Client: Which surface of the target does the binder cover?

Consultant: A helix and neighbouring strand of a bacterial N-acetyltransferase, plus nearby loops. Structures and outcomes here are all computed, not measured: each effect reflects how a predicted interface is rated.

Client: The target sequence is: MAGSDPWVTLGRTFAQSLAIMQDPAREVFLAMVDGERVGFVVLWMAGPFSGYLQSLCLAPAWRGRGIGGAVLALAEAWVFERSPNVFLCVSSFNPDARRLYERAGYTLVGELPEFMVAGHSEYLFRKTRGPLSSVQG

The starting nanobody, numbered sequentially, is: QVQLVESGGGLVRTGGSLRLSCAASGSINDIFHWKWYRQAPGLQREWIATIGNRRVTMYASSVEGRFTGSRENEETVYLYLNNLEPEDTAVYYCEVVNSRTLEGYWGQGTQVTVSS

Here is the predicted structure of the unmutated complex.
């Protein structure tokens, strides 16, 4: 669902993620509703997986209201203006998040066994608008 | 064919505020979203805000807390610029983007100049 668990891709809290806002290799966006901070997005726009959605985090009070889907859509649009792919990982123990991203048009690219947690996999997913050769700008 | 016109720019002192407006030639439905950009002389155009559906707005971290975007209606959005600094001097542009095709329509821009 558009609840708390599907919208926290790597388990980072709002407070923990503020400490990484100073990293110049990442793009951090603040999500607001009616003047109130509701969450944030962290994207990596460099490297072989340019367009990597590292985090999409909503404050607890705003979860389960469809806001996560709206934030995801805006982040995707931002990436797609600059690059043809959005990548993300979903932990093997989070099937609700997997279903959410599959419904949003993400497809499985591969599995990273024990990438983050012993005994569990991270599944790499991608949503694409086409090959890199068609988006040279 | 969508035409956009930005307005509300001008000369303001450091610490001052302005409200920019972007008006469309007709109603903009919710398949589009509105964006604000700025471009200082000799620099690349910088994205600063996106105004989406469900009253969700997203901001570049560089302007967080100082700039606020809002949708007035289906034809007009605002950008409130507060606590302005000389570094905020730029031409400010509005764009509407079809979220499915990524086709965008731009306004002509409005100049903001922040003096010391």
């Amino acid at each position: 669902m558009a609840g708390s668990d599907p919208w926290v891709t790597l388990g980072r809290t709002f407070a923990q993620s503020l400490a990484i806002m100073q990293d110049p290799a990442r793009e951090v966006f603040l999500a607001m509703v009616d003047g109130e901070r509701v969450g944030f997005v962290v994207l990596w726009m460099a490297g072989p997986f340019s367009g990597y959605l590292q985090s999409l985090c909503l404050a607890p009070a705003w979860r389960g209201r469809g806001i996560g889907g709206a934030v995801l859509a805006l982040a995707e649009a931002w990436v797609f203006e600059r690059s043809p792919n959005v990548f993300l990982c979903v932990s093997s123990f989070n099937p609700d998040a997997r279903r959410l991203y599959e419904r949003a048009g993400y497809t499985l690219v591969g599995e990273l066994p024990e990438f983050m947690v012993a005994g569990h996999s991270e599944y790499l997913f991608r949503k694409t608008r086409g090959p890199l050769s068609s988006v040279q700008g | 064919q969508v035409q956009l016109v930005e307005s509300g720019g001008g000369l303001v002192r450091t610490g001052g505020s302005l409200r920019l407006s972007c008006a469309a030639s007709g109603s903009i439905n919710d398949i589009f979203h509105w964006k604000w950009y700025r471009q200082a002389p000799g620099l690349q155009r910088e994205w600063i805000a996106t105004i989406g559906n469900r009253r969700v707005t997203m901001y570049a971290s560089s302007v967080e807390g100082r700039f606020t975007g809002s949708r007035e209606n289906e034809e007009t959005v605002y950008l409130y610029l507060n606590n302005l600094e000389p570094e905020d001097t730029a031409v400010y542009y509005c764009e509407v983007v079809n979220s499915r095709t990524l086709e965008g329509y731009w306004g002509q821009g409005t100049q903001v100049t922040v003096s010391s």

Each step is compared with the reference, the best design so far. What about glutamine in place of the binder's Gly52, which grazes target Leu74, and lysine in place of Arg54, which hydrogen-bonds to target Arg65's backbone?

Consultant: The pair scores far below the start. No reliable pose emerges; perhaps position 52 lacks room for a side chain.

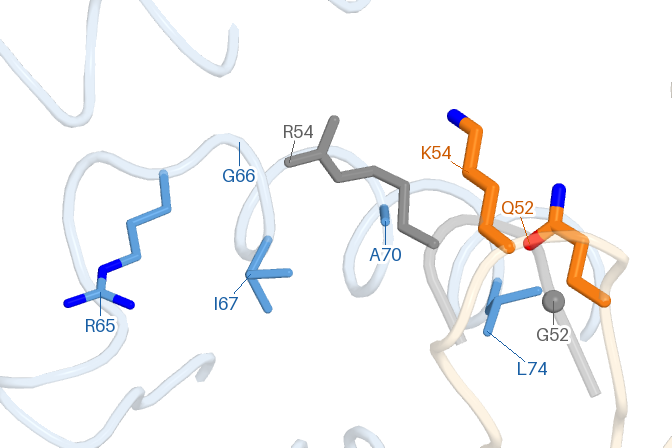
Gln52 and Lys54 near target Arg65 and Leu74, with old side chains gray, new ones orange and target residues blue. These views use one predicted model apiece and draw its polar contacts as dashes; only those that persist from model to model count as bonds in the text.

Client: Tyrosine in place of Arg55, salt-bridged to target Asp34, and lysine in place of Tyr59, which meets target Met32 and hydrogen-bonds backbone to backbone with Leu30?

Consultant: This underperforms in silico. Tyr55 reaches target Val33, Ile67 and Ala70, but Lys59 merely brushes Val28. Losing the backbone pairing probably loosens CDR2.

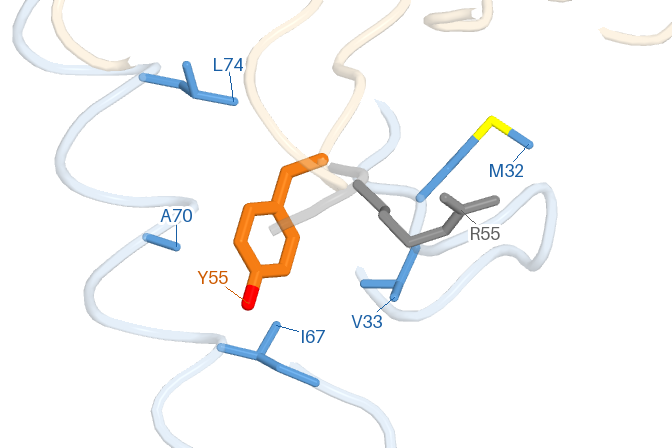
Tyr55 near target Val33, Ile67 and Ala70, with the old binder overlaid on the new pose.

Client: Serine in place of Arg55, and isoleucine in place of Leu102, which rests against target Phe80, Glu81 and Arg129?

Consultant: It scores level with the reference. Ile102 keeps those partners while Ser55 hardly reaches the target, so the salt bridge looks dispensable.

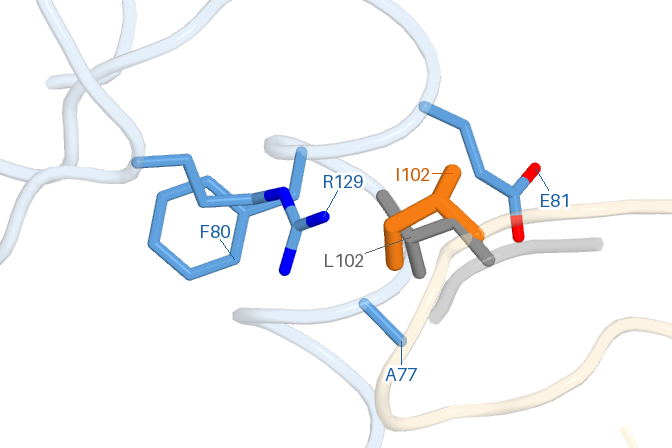
Ile102 beside target Phe80, Glu81 and Arg129.

Client: Arginine in place of Asn53, which skims target Ala70, and leucine in place of Met58, lying against target Phe29, Leu74 and Ala75?

Consultant: This scores above the start and becomes the reference. Arg53 leans on Ala70, Leu58 meets Phe29, Ala31 and Leu74, and binder Val56 gains target Val71. Branched leucine may fit the hydrophobic groove better, though either mutation could be responsible.

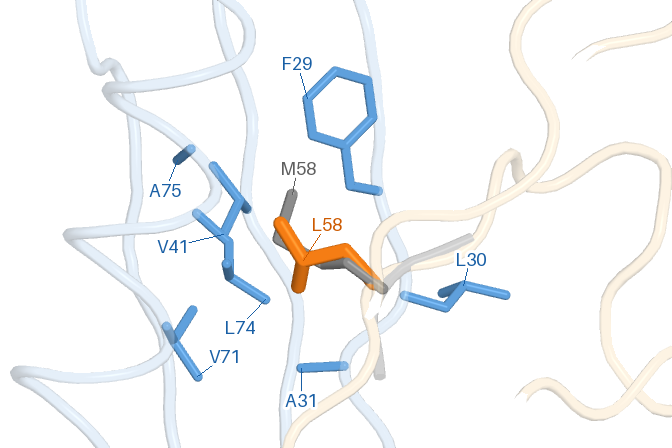
Leu58 among target Phe29, Ala31 and Leu74.

Client: Asparagine in place of Val56, nestled against target Ile67, Ala70 and Val71, with isoleucine in place of Leu102, now on Phe80 and Arg129?

Consultant: They are predicted to destabilize the complex severely, leaving no dependable pose. Ile102 appeared harmless earlier, so I suspect the polar amide in a greasy site.

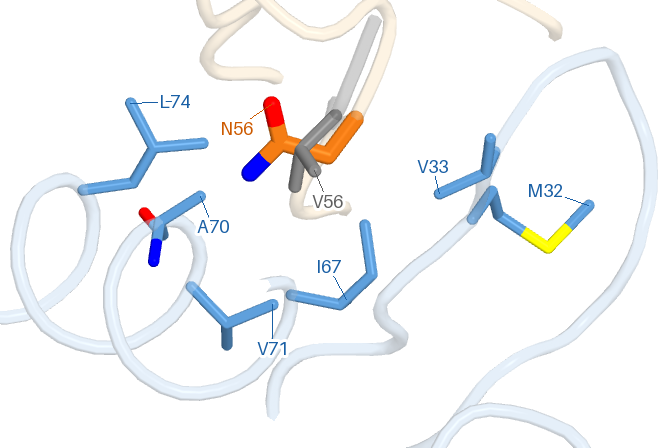
Asn56 near target Ile67, Ala70 and Val71.

Client: Glycine in place of Arg55, the Asp34 partner, and arginine in place of Leu102?

Consultant: The score hardly moves. Gly55 makes little contact, and Arg102 lies against target Arg129 despite their like charges. Both positions seem tolerant.

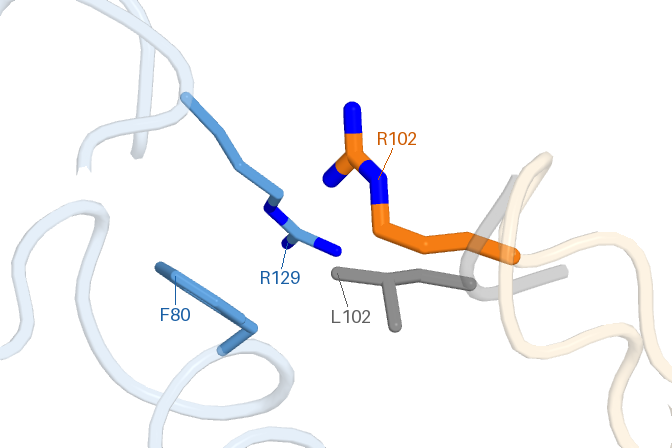
Arg102 beside target Phe80 and Arg129.

Client: Tryptophan in place of Val56 and glutamate in place of Leu102, at those same helix and Arg129 contacts?

Consultant: That underperforms badly in silico, with no trustworthy pose. Tryptophan may be too bulky there, although the glutamate could contribute.

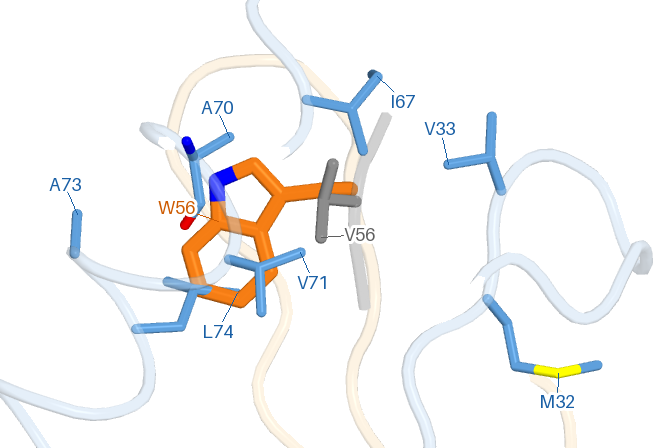
Trp56 near target Ile67, Ala70 and Val71, with the variant overlaid on the earlier design's pose.

Client: Serine in place of Val56, and methionine in place of Leu58, which touches target Phe29, Ala31 and Leu74?

Consultant: It scores below the reference. Met58 reaches target Trp78 but leaves Ala31, and Ser56 makes only glancing contacts. Serine probably underfills valine's niche, though reverting position 58 may also cost something.

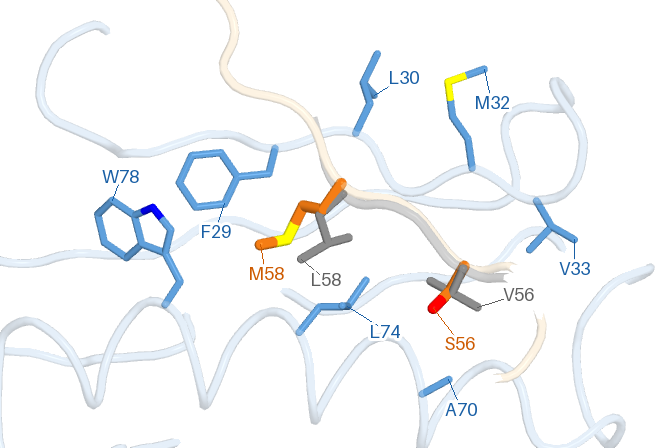
Ser56 and Met58 near target Phe29, Ala70, Leu74 and Trp78.

Client: Threonine in place of Arg53, on target Ala70, and arginine in place of Thr101, just within reach of target Arg129?

Consultant: The prediction is a less stable complex. Thr53 scarcely reaches Ala70, Arg101 finds no lasting partner, and binder Leu102 leaves Phe80. Lost packing may explain it.

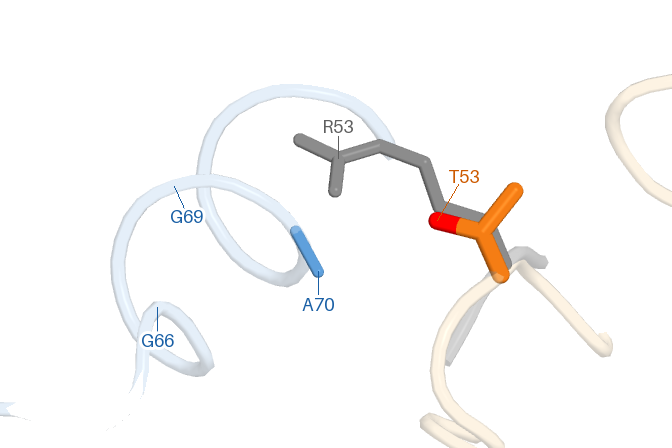
Thr53 near target Gly69 and Ala70.

Client: Phenylalanine in place of His33, against target Leu74 and Ala77, with methionine in place of Gly52, beside Leu74?

Consultant: This scores far lower and yields no convincing pose. Both add bulk near Leu74, so crowding is plausible.

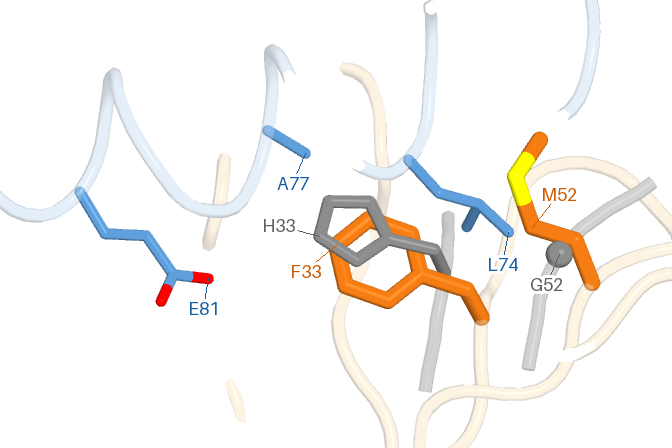
Phe33 and Met52 near target Leu74 and Ala77.

Client: Valine in place of that His33, and glycine in place of Thr57, whose backbone pairs with target Met32?

Consultant: The combination outperforms the reference in silico and replaces it. Gly57 keeps the pairing, binder Val33 touches Ala77, and binder Val97 and Leu102 gain target Glu81, though some CDR2 packing goes. Smaller side chains may let the binder settle differently.

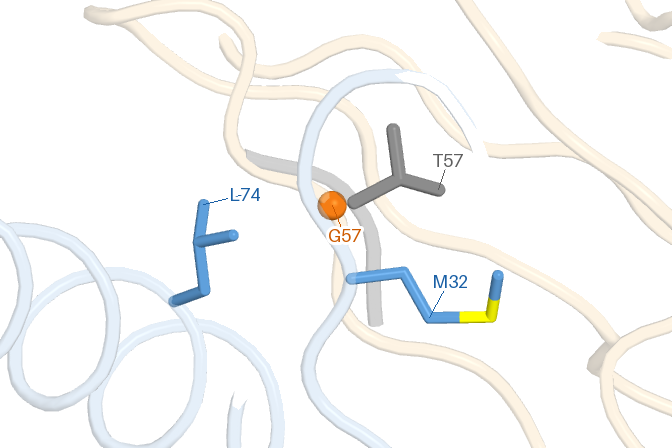
Gly57 beside target Met32 and Leu74.

Client: Serine in place of Gly57, paired with Met32, and methionine in place of Ser99, whose backbone hydrogen-bonds to target Arg129?

Consultant: These are predicted to destabilize the complex. Those bonds survive and Met99 adds target Ala77, but Val97 and Leu102 slip off Glu81, which may outweigh the gains.

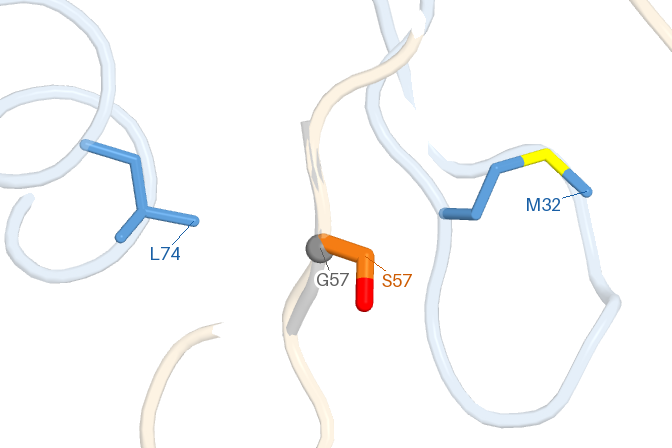
Ser57 beside target Met32 and Leu74.

Client: Isoleucine in place of Gly52, near Leu74, and phenylalanine in place of Tyr59, on target Leu30 and Met32?

Consultant: It falls far below the reference, without a credible pose. Phenylalanine only removes a hydroxyl, so suspicion again rests on enlarging position 52.

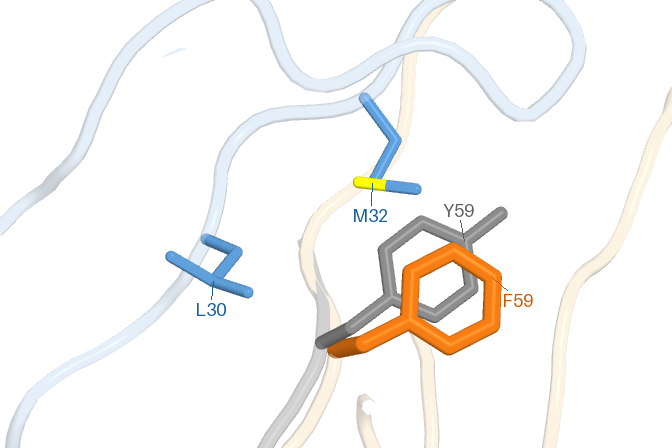
Phe59 near target Leu30 and Met32.

Client: Serine in place of Gly57 and isoleucine in place of Tyr59, both paired with the target strand?

Consultant: In silico, that underperforms heavily. The backbone bonds persist, while Val97 and Leu102 again lose Glu81. Contacts don't explain so large a drop; the aromatic ring may matter.

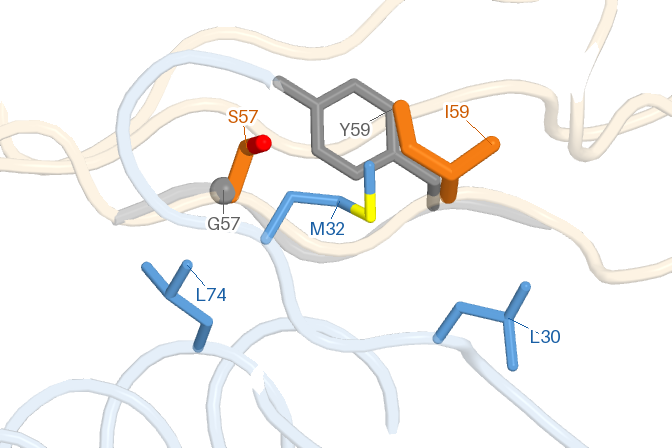
Ser57 and Ile59 beside target Leu30 and Met32.

Client: Tyrosine in place of Arg54, now hovering around target Arg65 and Ala70, and phenylalanine in place of Leu102, on Phe80, Glu81 and Arg129?

Consultant: It scores below the reference. Tyr54 settles on Ala70, but Phe102 misses Glu81 and binder Arg100 loses its backbone bond to Arg129. The ring may displace CDR3.

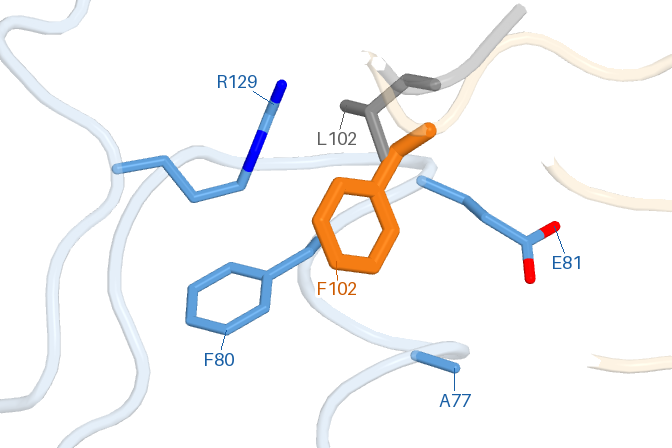
Phe102 near target Phe80, Glu81 and Arg129.

Client: Histidine in place of the binder's Val33, on target Ala77, and proline in place of Arg55, bridged to Asp34?

Consultant: Predicted stability is about unchanged. His33 keeps Ala77 and Pro55 touches the target's Val33. This hints that Gly57 mattered more than valine in their shared step.

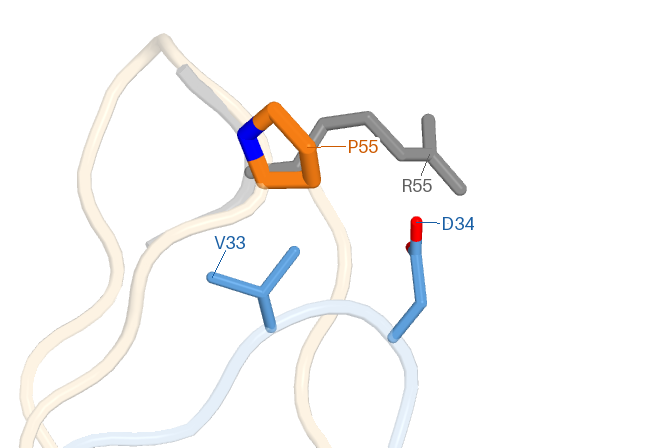
Pro55 beside target Val33 and Asp34.

Client: Serine in place of that Arg55, and leucine in place of Val97, against target Glu81?

Consultant: These are predicted to stabilize the complex, giving a new reference. Ser55 loses the salt bridge, Leu97 stays on Glu81, binder Val33 gains Leu74, and Arg53 regains Ala70. Ser55 appeared in a neutral step earlier, so the larger leucine is the likelier cause, though it is never tested alone.

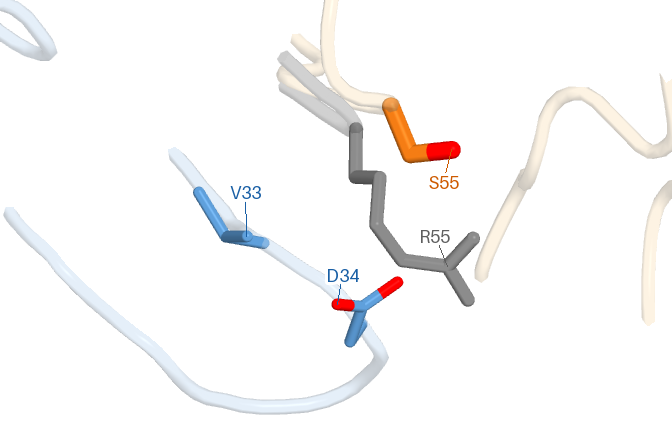
Ser55 beside target Val33 and Asp34.

Client: Which design is best overall?

Consultant: That last one, carrying Val33, Arg53, Ser55, Gly57, Leu58 and Leu97. It scores far above the start, with a confidently predicted interface.

Its sequence is: QVQLVESGGGLVRTGGSLRLSCAASGSINDIFVWKWYRQAPGLQREWIATIGRRSVGLYASSVEGRFTGSRENEETVYLYLNNLEPEDTAVYYCEVLNSRTLEGYWGQGTQVTVSS

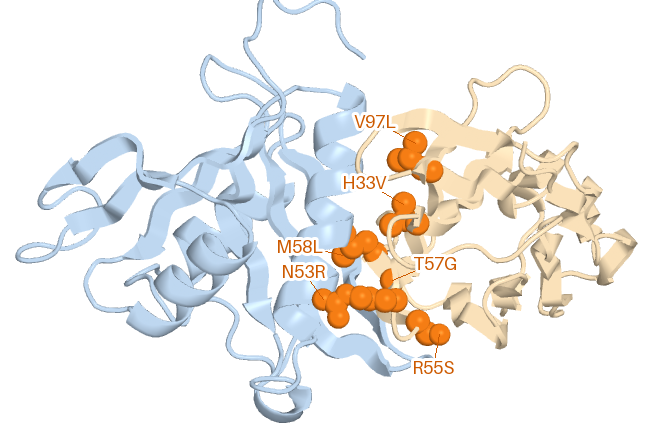
The final complex, target pale blue and binder pale orange, with side chains that differ from the start as orange spheres.

Client: So what does this target want?

Consultant: The predictions favor a CDR2 that pairs with the backbone of target Leu30 and Met32, using binder Tyr59 and Gly57. The hydrophobic surface from target Phe29 to Ala70, Val71 and Leu74 suits modest aliphatic side chains, binder Val56 and Leu58, with Arg53 alongside and Trp47 covering target Phe29 and Trp78. Target Glu81 takes a salt bridge from binder Lys35 and packing from Leu97, while binder Arg100 and Leu102 engage Arg129.

Position 55 is permissive and needs no salt bridge. The predictions discourage enlarging Gly52 or Gly57, polar or bulky residues at 56, replacing Tyr59, and perhaps a ring at 102. Because mutations come in pairs, these single-position preferences remain inferences.